# Replacements in a minibinder against UPF0301 protein C8D91_2086

The target was UPF0301 protein C8D91_2086 from Pseudomonadota.

Target sequence: MNLTNQLLIATPEMADERFFKAVILICEHNEHGALGININMPSDITFEEILESLAIPMNSHKAESIIYEGGPVNTQCGFILHQNLYDYDSSIQIAKNISLTTSKDIIKAIAQDTMNGDWLMALGCATWHEGQLEQEIADNAWLTCASDEKLIFKNTLEKHDKWEQALDIIGVKPHQLSGDIGHA

Starting binder sequence: MRRRRRIRNMFLSTDEYIKRYKELKRMREEGEEEYDEEDEEEAEELYPLNKFLLSREFTSEEIERILQ

Structure prediction before any mutation:
């Protein structure tokens, strides 16, 4: 099973509250495990705050862009998902038009308005040990969806906004996931 | 005990992440007194990240050798 470049959509069977209504882009999935970025958890951190902390001058009106919480591990590590501009120092291509970069050079390019394409910046990521993601799929904790650039790079201020949109891509309505008895 | 670090350490190149991981591994193996639970947690989190960052150029076997 290789879920690289797929979206994981948390179901009610996902017991870990850190992944409530998560939508996770899987950046790598192989026999040794997986790494992903939650694209559906905006933080209260702005791009301006990142630039100030890095002492990078701003030449762009993008200072108010929202930074995402990418997951519960490596929370001191930054990850930039972006459309495929493949020449940054530490870039990994995930799909034809989607790459992930961890180095400061892309941040400088964004700040100077010289980076072409859409981007999403996250702090932290999610990781799975060998066999763990496969087991969670077998336990119905996740639905899977083909990646969608419009969904990934949609700029939104609402937490969990992308969850229903991801379900819509695969033709699932939220009430179809509820097993609770309580009718009003 | 967790002190907020400067953000400048949050956006590192692959080489810098590898160096950080190897320094943590060396500190543990040499029994440095300053090596603590936060260092152990960081090393455990950095290993899968470094494997991912190296995956473009190297096989899984080569990556394990690099990070050894």
């Amino acid at each position: 099973m290789n879920l690289t470049n797929q979206l994981l959509i948390a179901t009610p069977e996902m017991a870990d509250e850190r992944f409530f209504k998560a939508v996770i882009l899987i950046c790598e999935h192989n026999e040794h495990g997986a790494l992903g970025i939650n694209i559906n958890m905006p933080s209260d951190i702005t791009f301006e705050e990142i630039l100030e902390s890095l002492a990078i001058p701003m030449n762009s009106h993008k200072a108010e862009s929202i930074i995402y919480e990418g997951g519960p591990v490596n929370t001191q590590c930054g990850f930039i998902l972006h459309q495929n501009l493949y020449d940054y120092d530490s870039s990994i291509q995930i799909a034809k038009n989607i790459s992930l970069t961890t180095s400061k050079d892309i941040i400088k390019a964004i700040a100077q308005d010289t980076m072409n394409g859409d981007w999403l910046m996250a702090l932290g990521c999610a990781t799975w040990h060998e066999g763990q993601l496969e087991q969670e799929i077998a336990d119905n904790a996740w639905l899977t969806c083909a990646s969608d650039e419009k969904l990934i790079f949609k700029n939104t201020l609402e937490k969990h906004d992308k969850w229903e949109q991801a379900l819509d891509i695969i033709g699932v309505k939220p009430h179809q996931l509820s097993g609770d008895i309580g009718h009003a | 005990m967790r002190r907020r670090r400067r953000i400048r350490n949050m956006f590192l190149s692959t080489d810098e992440y590898i160096k950080r991981y190897k320094e943590l591994k060396r500190m543990r193996e040499e029994g440095e007194e300053e090596y603590d639970e936060e260092d152990e947690e960081e090393a455990e989190e950095l290993y899968p990240l470094n494997k991912f960052l190296l995956s473009r150029e190297f096989t899984s076997e080569e990556i394990e050798r690099i990070l050894q």

All structures and effects of sequence changes described here were computed, not measured.

## I7L and F52W

Predicted affinity fell sharply with I7L and F52W. On the binder's second helix, Trp52 met the same target residues as phenylalanine had: Cys27, Glu28, Leu35, Ile92 and Leu100. In the binder's opening loop, Leu7 traded the target's Leu54 for Ile50. The larger ring gained no partners, but these contacts did not explain so large a fall.

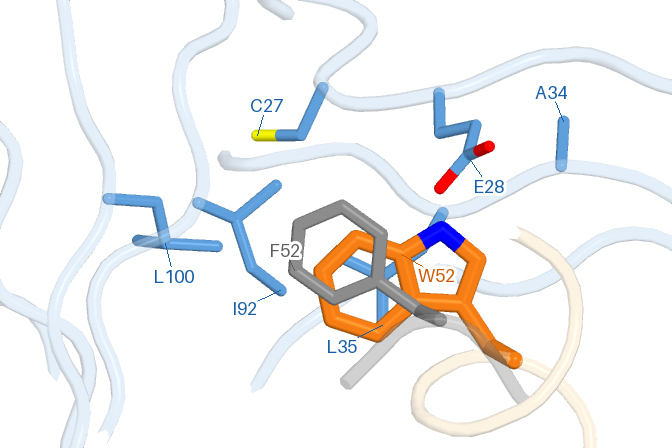
F52W beside the target's Cys27, Glu28, Leu35 and Ile92, with the old side chain gray, the new one orange and target residues blue. Dashes in these pictures mark polar contacts in a single prediction; a bond that most other predictions lack is treated as absent in the text.

## P48Q and F52I

P48Q and F52I, both in the second helix, raised predicted affinity. The binder's Pro48 had made no steady contact, whereas Gln48 hydrogen-bonded to the target's His129 and the backbone of His32 and Trp128. Ile52 left the phenylalanine's site, keeping the target's Glu28 and adding Gly33, Ala34 and Thr127, while its backbone bonded to Asn30.

The binder's Leu49 and Leu53 now packed against the target's Leu35, although binder Thr14 lost its bonds to target Ser90. Glutamine's polar reach and a smaller hydrophobic neighbor may have seated the helix better, but their contributions could not be separated. This variant became the current lead.

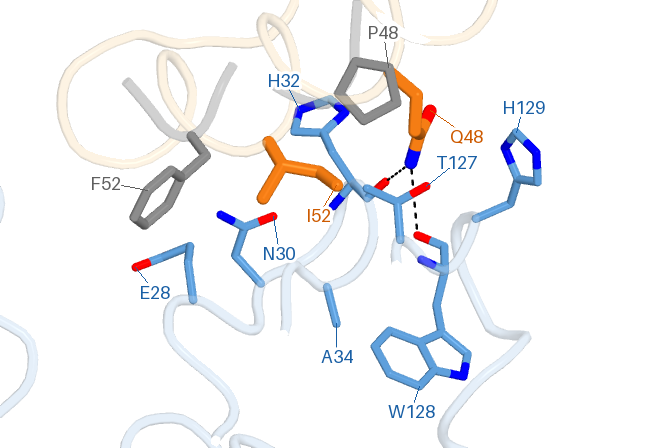
P48Q and F52I with the target's Glu28, Asn30, His32, Thr127, Trp128 and His129.

## I7R, R8S and S13T

Together, the loop replacements I7R, R8S and S13T lowered predicted affinity greatly. Binder positions 7 and 8 had little contact before or after. The binder's Ser13 had rested against the target's Asp89, which the branched threonine only grazed. Such small changes left the size of the loss unexplained.

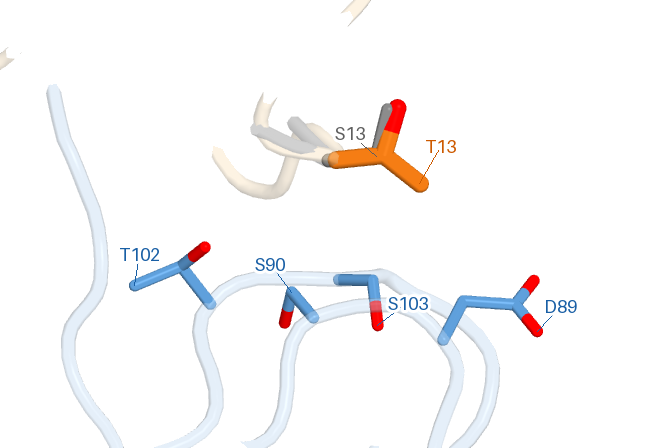
S13T near the target's Asp89, Ser90, Thr102 and Ser103.

## L46N, R56V and I63V

A large drop in predicted affinity followed L46N, R56V and I63V, and the binder could not be placed reliably. In the current lead, Arg56 formed a salt bridge with the target's Glu28 and lay against Ile92. Short, uncharged valine could not supply that bridge, a plausible cost. Binder Ile63 had also packed against target His32, while binder Leu46 had been peripheral.

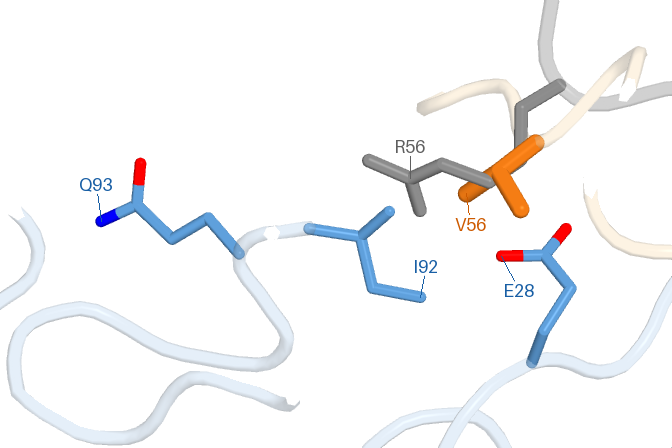
R56V laid onto the earlier pose, near the target's Glu28, Ile92 and Gln93.

## L12Q and S55G

With L12Q and S55G, predicted affinity fell steeply and no dependable pose emerged. The binder's Leu12 had bonded through its backbone to the target's Thr102, and binder Ser55 had bonded to target Asn30 and touched His32. Glutamine retains the same backbone groups, so any harm at position 12 was presumably indirect, perhaps through loop shape.

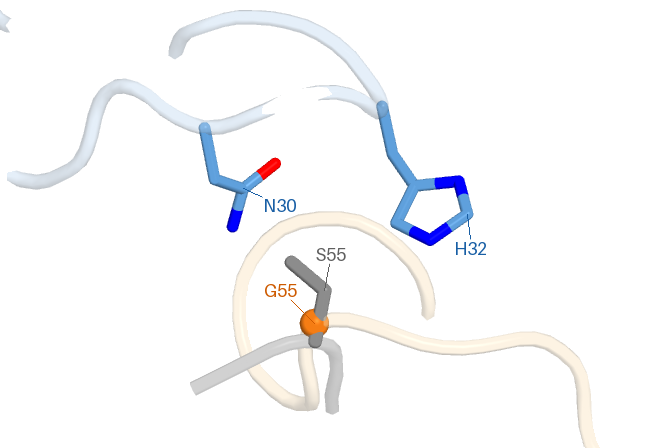
S55G beside the target's Asn30 and His32.

## S13I and R56K

Predicted affinity fell with S13I and R56K. The binder's Lys56 preserved the salt bridge to the target's Glu28. Ile13 exchanged contact with the target's Asp89 for Ser103 and a backbone bond to Thr102. Nearby, binder Met10 took over target Ile50 and Leu54 from binder Phe11 and lost its backbone bond to target Gly78. This loop rearrangement seemed the likelier cost.

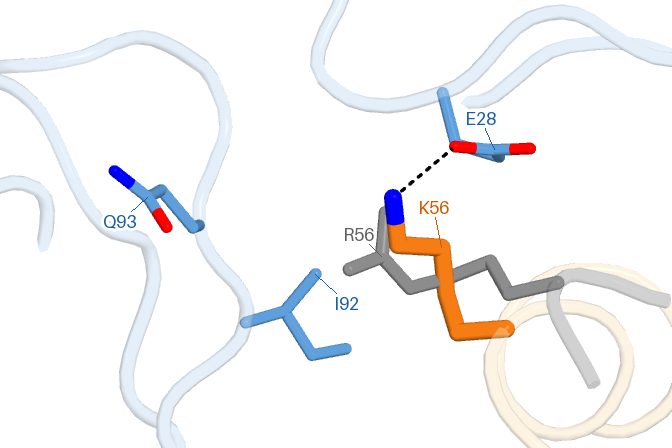
R56K with the target's Glu28, Ile92 and Gln93.

## Y17S and R56K

Pairing Y17S with R56K sent predicted affinity far down and left the pose uncertain. Tyr17, on the binder's first helix, had packed against the target's Cys77 and Thr102, a surface too broad for serine to cover. Since Lys56 had kept its salt bridge in the previous variant, suspicion fell mainly on the missing ring.

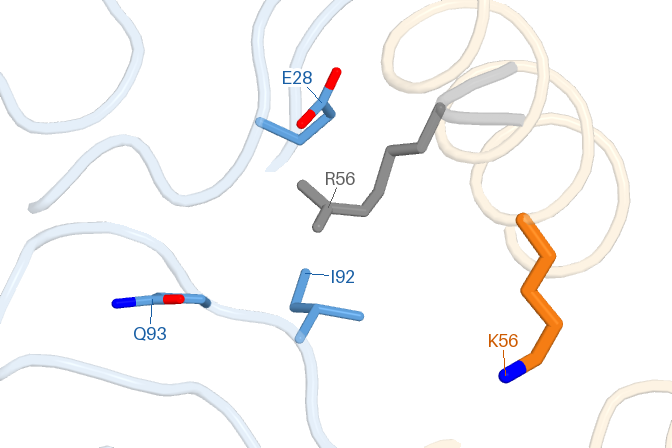
R56K laid onto the earlier pose, beside the target's Glu28, Ile92 and Gln93.

## I7T and S13A

I7T and S13A reduced predicted affinity. Binder position 7 stayed marginal, brushing the target's Gln76 instead of Ser53. Ala13, like Ile13 before it, lost the target's Asp89 and made a backbone bond to Thr102. That bond had now accompanied two falls and was apparently no guarantee of improvement.

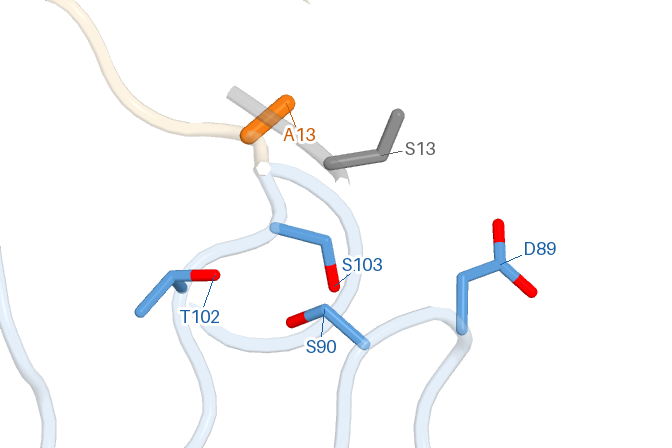
S13A near the target's Asp89, Ser90, Thr102 and Ser103.

## Y17F, E42N and I52E

The variant carrying Y17F, E42N and I52E fell far in predicted affinity, with no trustworthy placement. Glutamate at binder position 52 would put a negative charge beside the target's Glu28, where isoleucine had packed, making repulsion a reasonable suspect. The binder also lost Tyr17's hydroxyl and shortened Glu42, which had skimmed the target's Gln76.

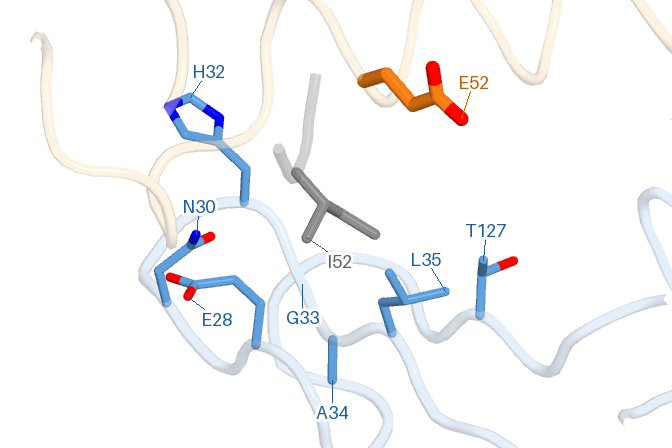
I52E laid onto the earlier pose, among the target's Glu28, Asn30, Gly33, Ala34 and Thr127.

## R56Y and S60Q

Predicted affinity dropped heavily under R56Y and S60Q, and the pose was again unresolved. Tyrosine lacked the charge that binder Arg56 had offered target Glu28. On the binder's third helix, the longer glutamine may also have fitted poorly where Ser60 had bonded to the target's His32.

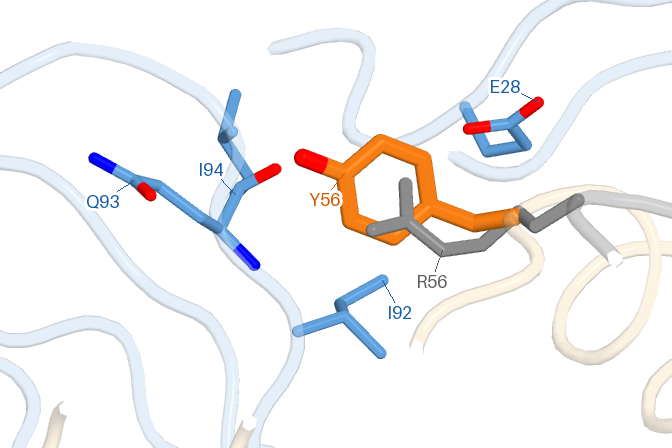
R56Y laid onto the earlier pose, near the target's Glu28, Ile92, Gln93 and Ile94.

## I7R, S55G and T59S

I7R, S55G and T59S increased predicted affinity, and this variant became the current lead. The binder's Gly55 gave up serine's bond to the target's Asn30, Arg7 hardly reached the target, and position 59 remained without a steady partner. Binder Ser60 switched its hydrogen bond from target His32 to Glu31.

Removing a side chain may have let this end of the binder settle differently, though the contacts offered no clear explanation. Both I7R and S55G had appeared in much poorer variants, showing how companion replacements can obscure an individual effect.

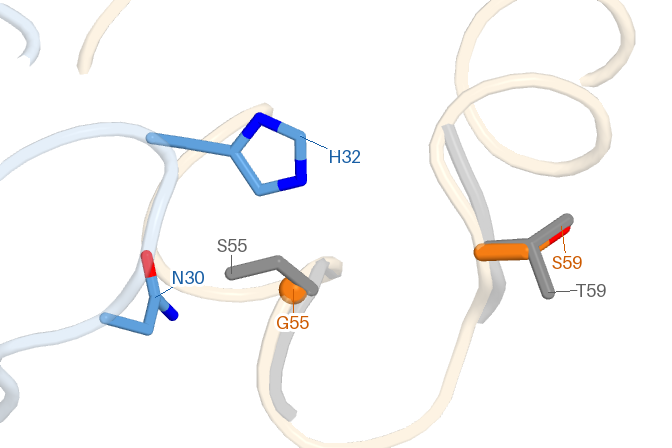
S55G and T59S with the target's Asn30 and His32.

## R8S and E38M

R8S and E38M cut predicted affinity severely, leaving no reliable pose. The binder's Arg8 had only brushed the target's Gln76, and binder Glu38, in the second helix, had no steady contact. Direct contacts could not account for the fall; removing these charges may have affected the binder's own structure.

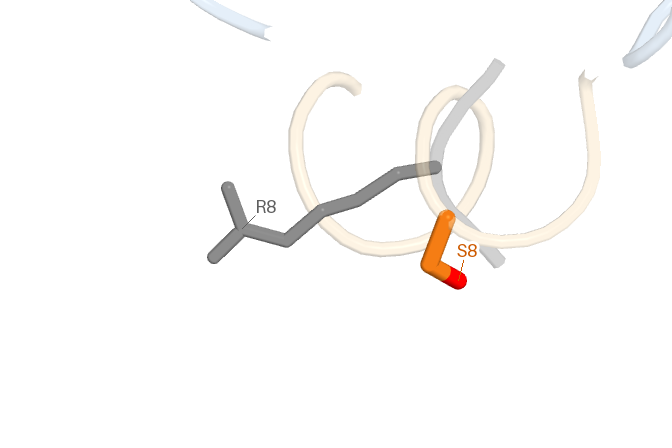
R8S, with no target residue close enough to be drawn.

## S13A, E45S and S60P

Predicted affinity declined with S13A, E45S and S60P. The binder's Glu45 had packed against the target's Val73 and bonded to Asn74's backbone; the shorter serine reached Asn74 through its own backbone but lost Val73. Binder Pro60 touched target His32 but had no hydroxyl for Glu31. Binder Ala13 leaned on target Ser103, and binder Phe11 lost target Lys104. Several small losses may have added up.

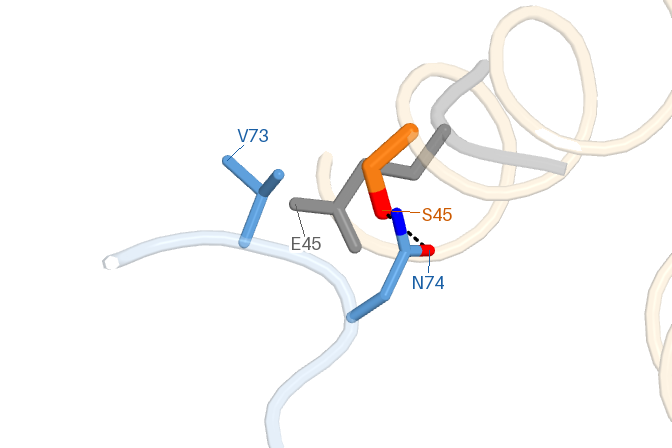
E45S beside the target's Val73 and Asn74.

## Y17L, E42N and L46D

A steep fall in predicted affinity came with Y17L, E42N and L46D. The binder's Leu17 lost tyrosine's contacts with the target's Cys77 and Thr102, and binder Asn42 lost glutamate's hydrogen bond to target Gln76. Binder Asp46 gained a bond to target Asn74, apparently too little to compensate.

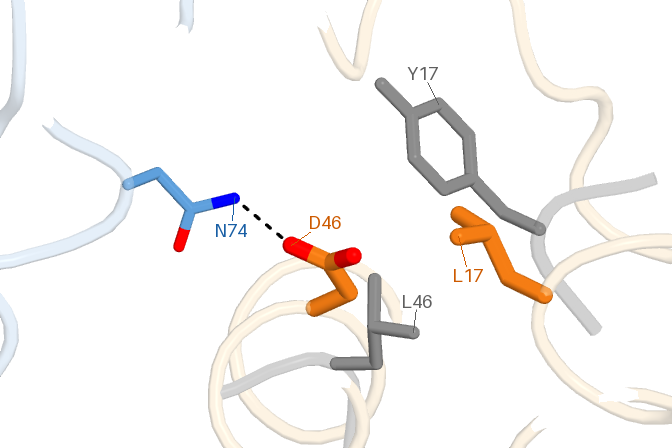
Y17L and L46D with the target's Asn74, the old binder laid onto the new pose.

## L12Q and F58Y

L12Q and F58Y lowered predicted affinity markedly. Binder position 58 had no steady contact with either ring. Gln12 lay against the target's Cys77 and lost leucine's backbone bonds to Thr102, while binder Met10 stopped packing against target Gln76. Both variants containing Gln12 had fared badly, suggesting that leucine helped hold the loop in register.

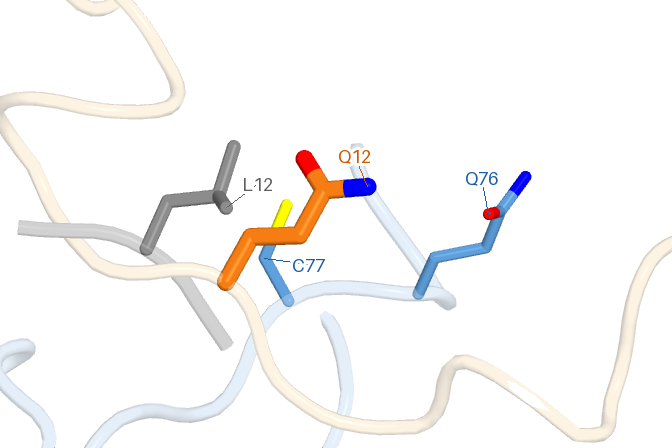
L12Q near the target's Gln76 and Cys77, the old binder laid onto the new pose.

## F11V, L49I and I52T

Predicted affinity plunged with F11V, L49I and I52T, and the binder had no convincing placement. Its Phe11 had filled a largely hydrophobic site including the target's Ile50, Leu54, Ile80, Ile107 and Met121, which valine would probably underfill. The other replacements altered the branching of binder Leu49, against target Leu35 and Phe79, and made binder position 52 smaller and more polar.

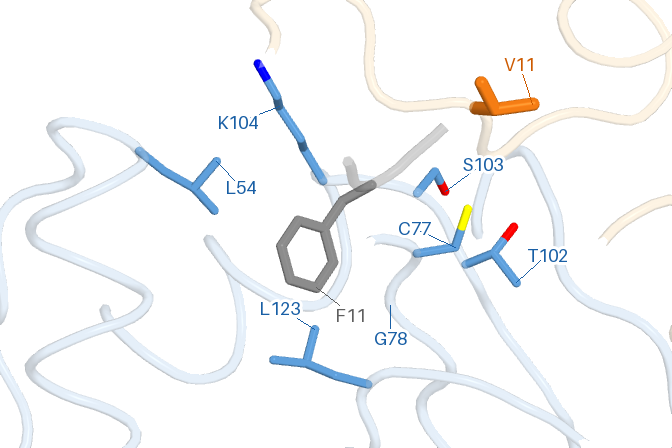
F11V laid onto the earlier pose, near the target's Leu54, Gly78, Lys104 and Leu123.

## N9H, S13T and T14I

N9H, S13T and T14I left predicted affinity about level, and the current lead was retained. The binder's His9 kept the target's Leu123 and added Ile50, Thr13 packed against target Asp89, and Ile14 stayed peripheral. Binder Phe11 gained a backbone bond to target Lys104, but binder Tyr17 lost target Thr102. Gains and losses may have canceled.

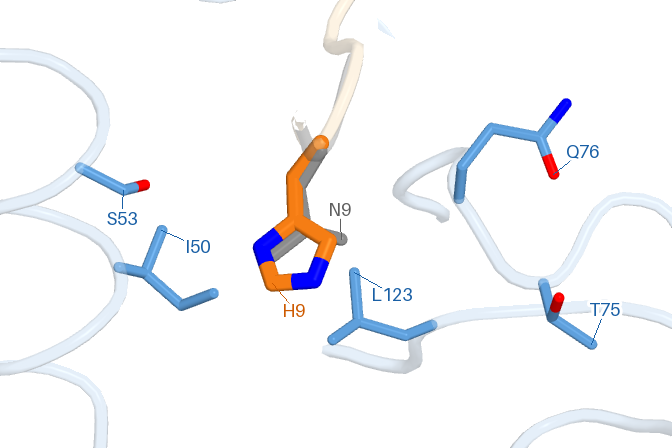
N9H among the target's Ile50, Ser53, Gln76 and Leu123.

## The final design and the target's preferences

The best design carried I7R, P48Q, F52I, S55G and T59S, with a confidently modeled interface and predicted affinity far above the start.

Final binder sequence: MRRRRRRRNMFLSTDEYIKRYKELKRMREEGEEEYDEEDEEEAEELYQLNKILLGREFSSEEIERILQ

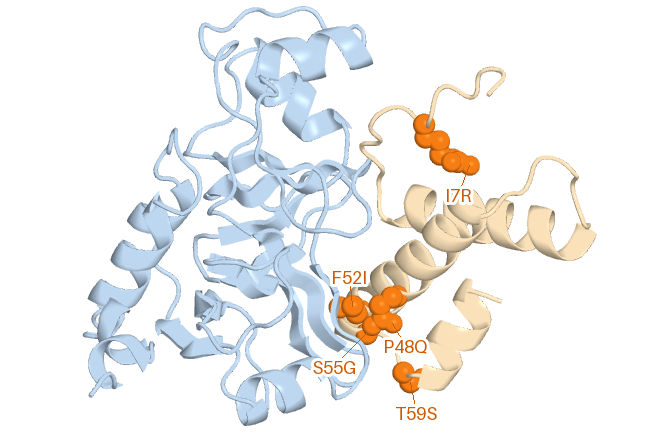
The final complex, with the target pale blue, the binder pale orange and side chains differing from the start as orange spheres.

The predictions favored two anchoring regions, although no replacement was tested alone. In the first, the binder's Phe11 supplied a large hydrophobic ring for the target site around Ile50, Leu54 and Met121. Binder Met10 and Leu12 paired their backbones with target Gly78 and Thr102, and binder Tyr17 covered target Cys77 and Thr102.

Along the binder's second helix, the predictions favored glutamine at 48 for the target's His32, Trp128 and His129, leucines at 49 and 53 for Leu35, isoleucine at 52, and a long, positive side chain at 56 for Glu28. Binder Glu42, Glu45 and Ser60 added hydrogen bonds to target Gln76, Asn74 and Glu31.

On the binder, the predictions argued against shrinking Phe11, replacing Tyr17, putting glutamine at 12, making position 52 bulky or polar, and removing the charge at 56. Even Arg8, with almost no target contact, seemed safer left in place.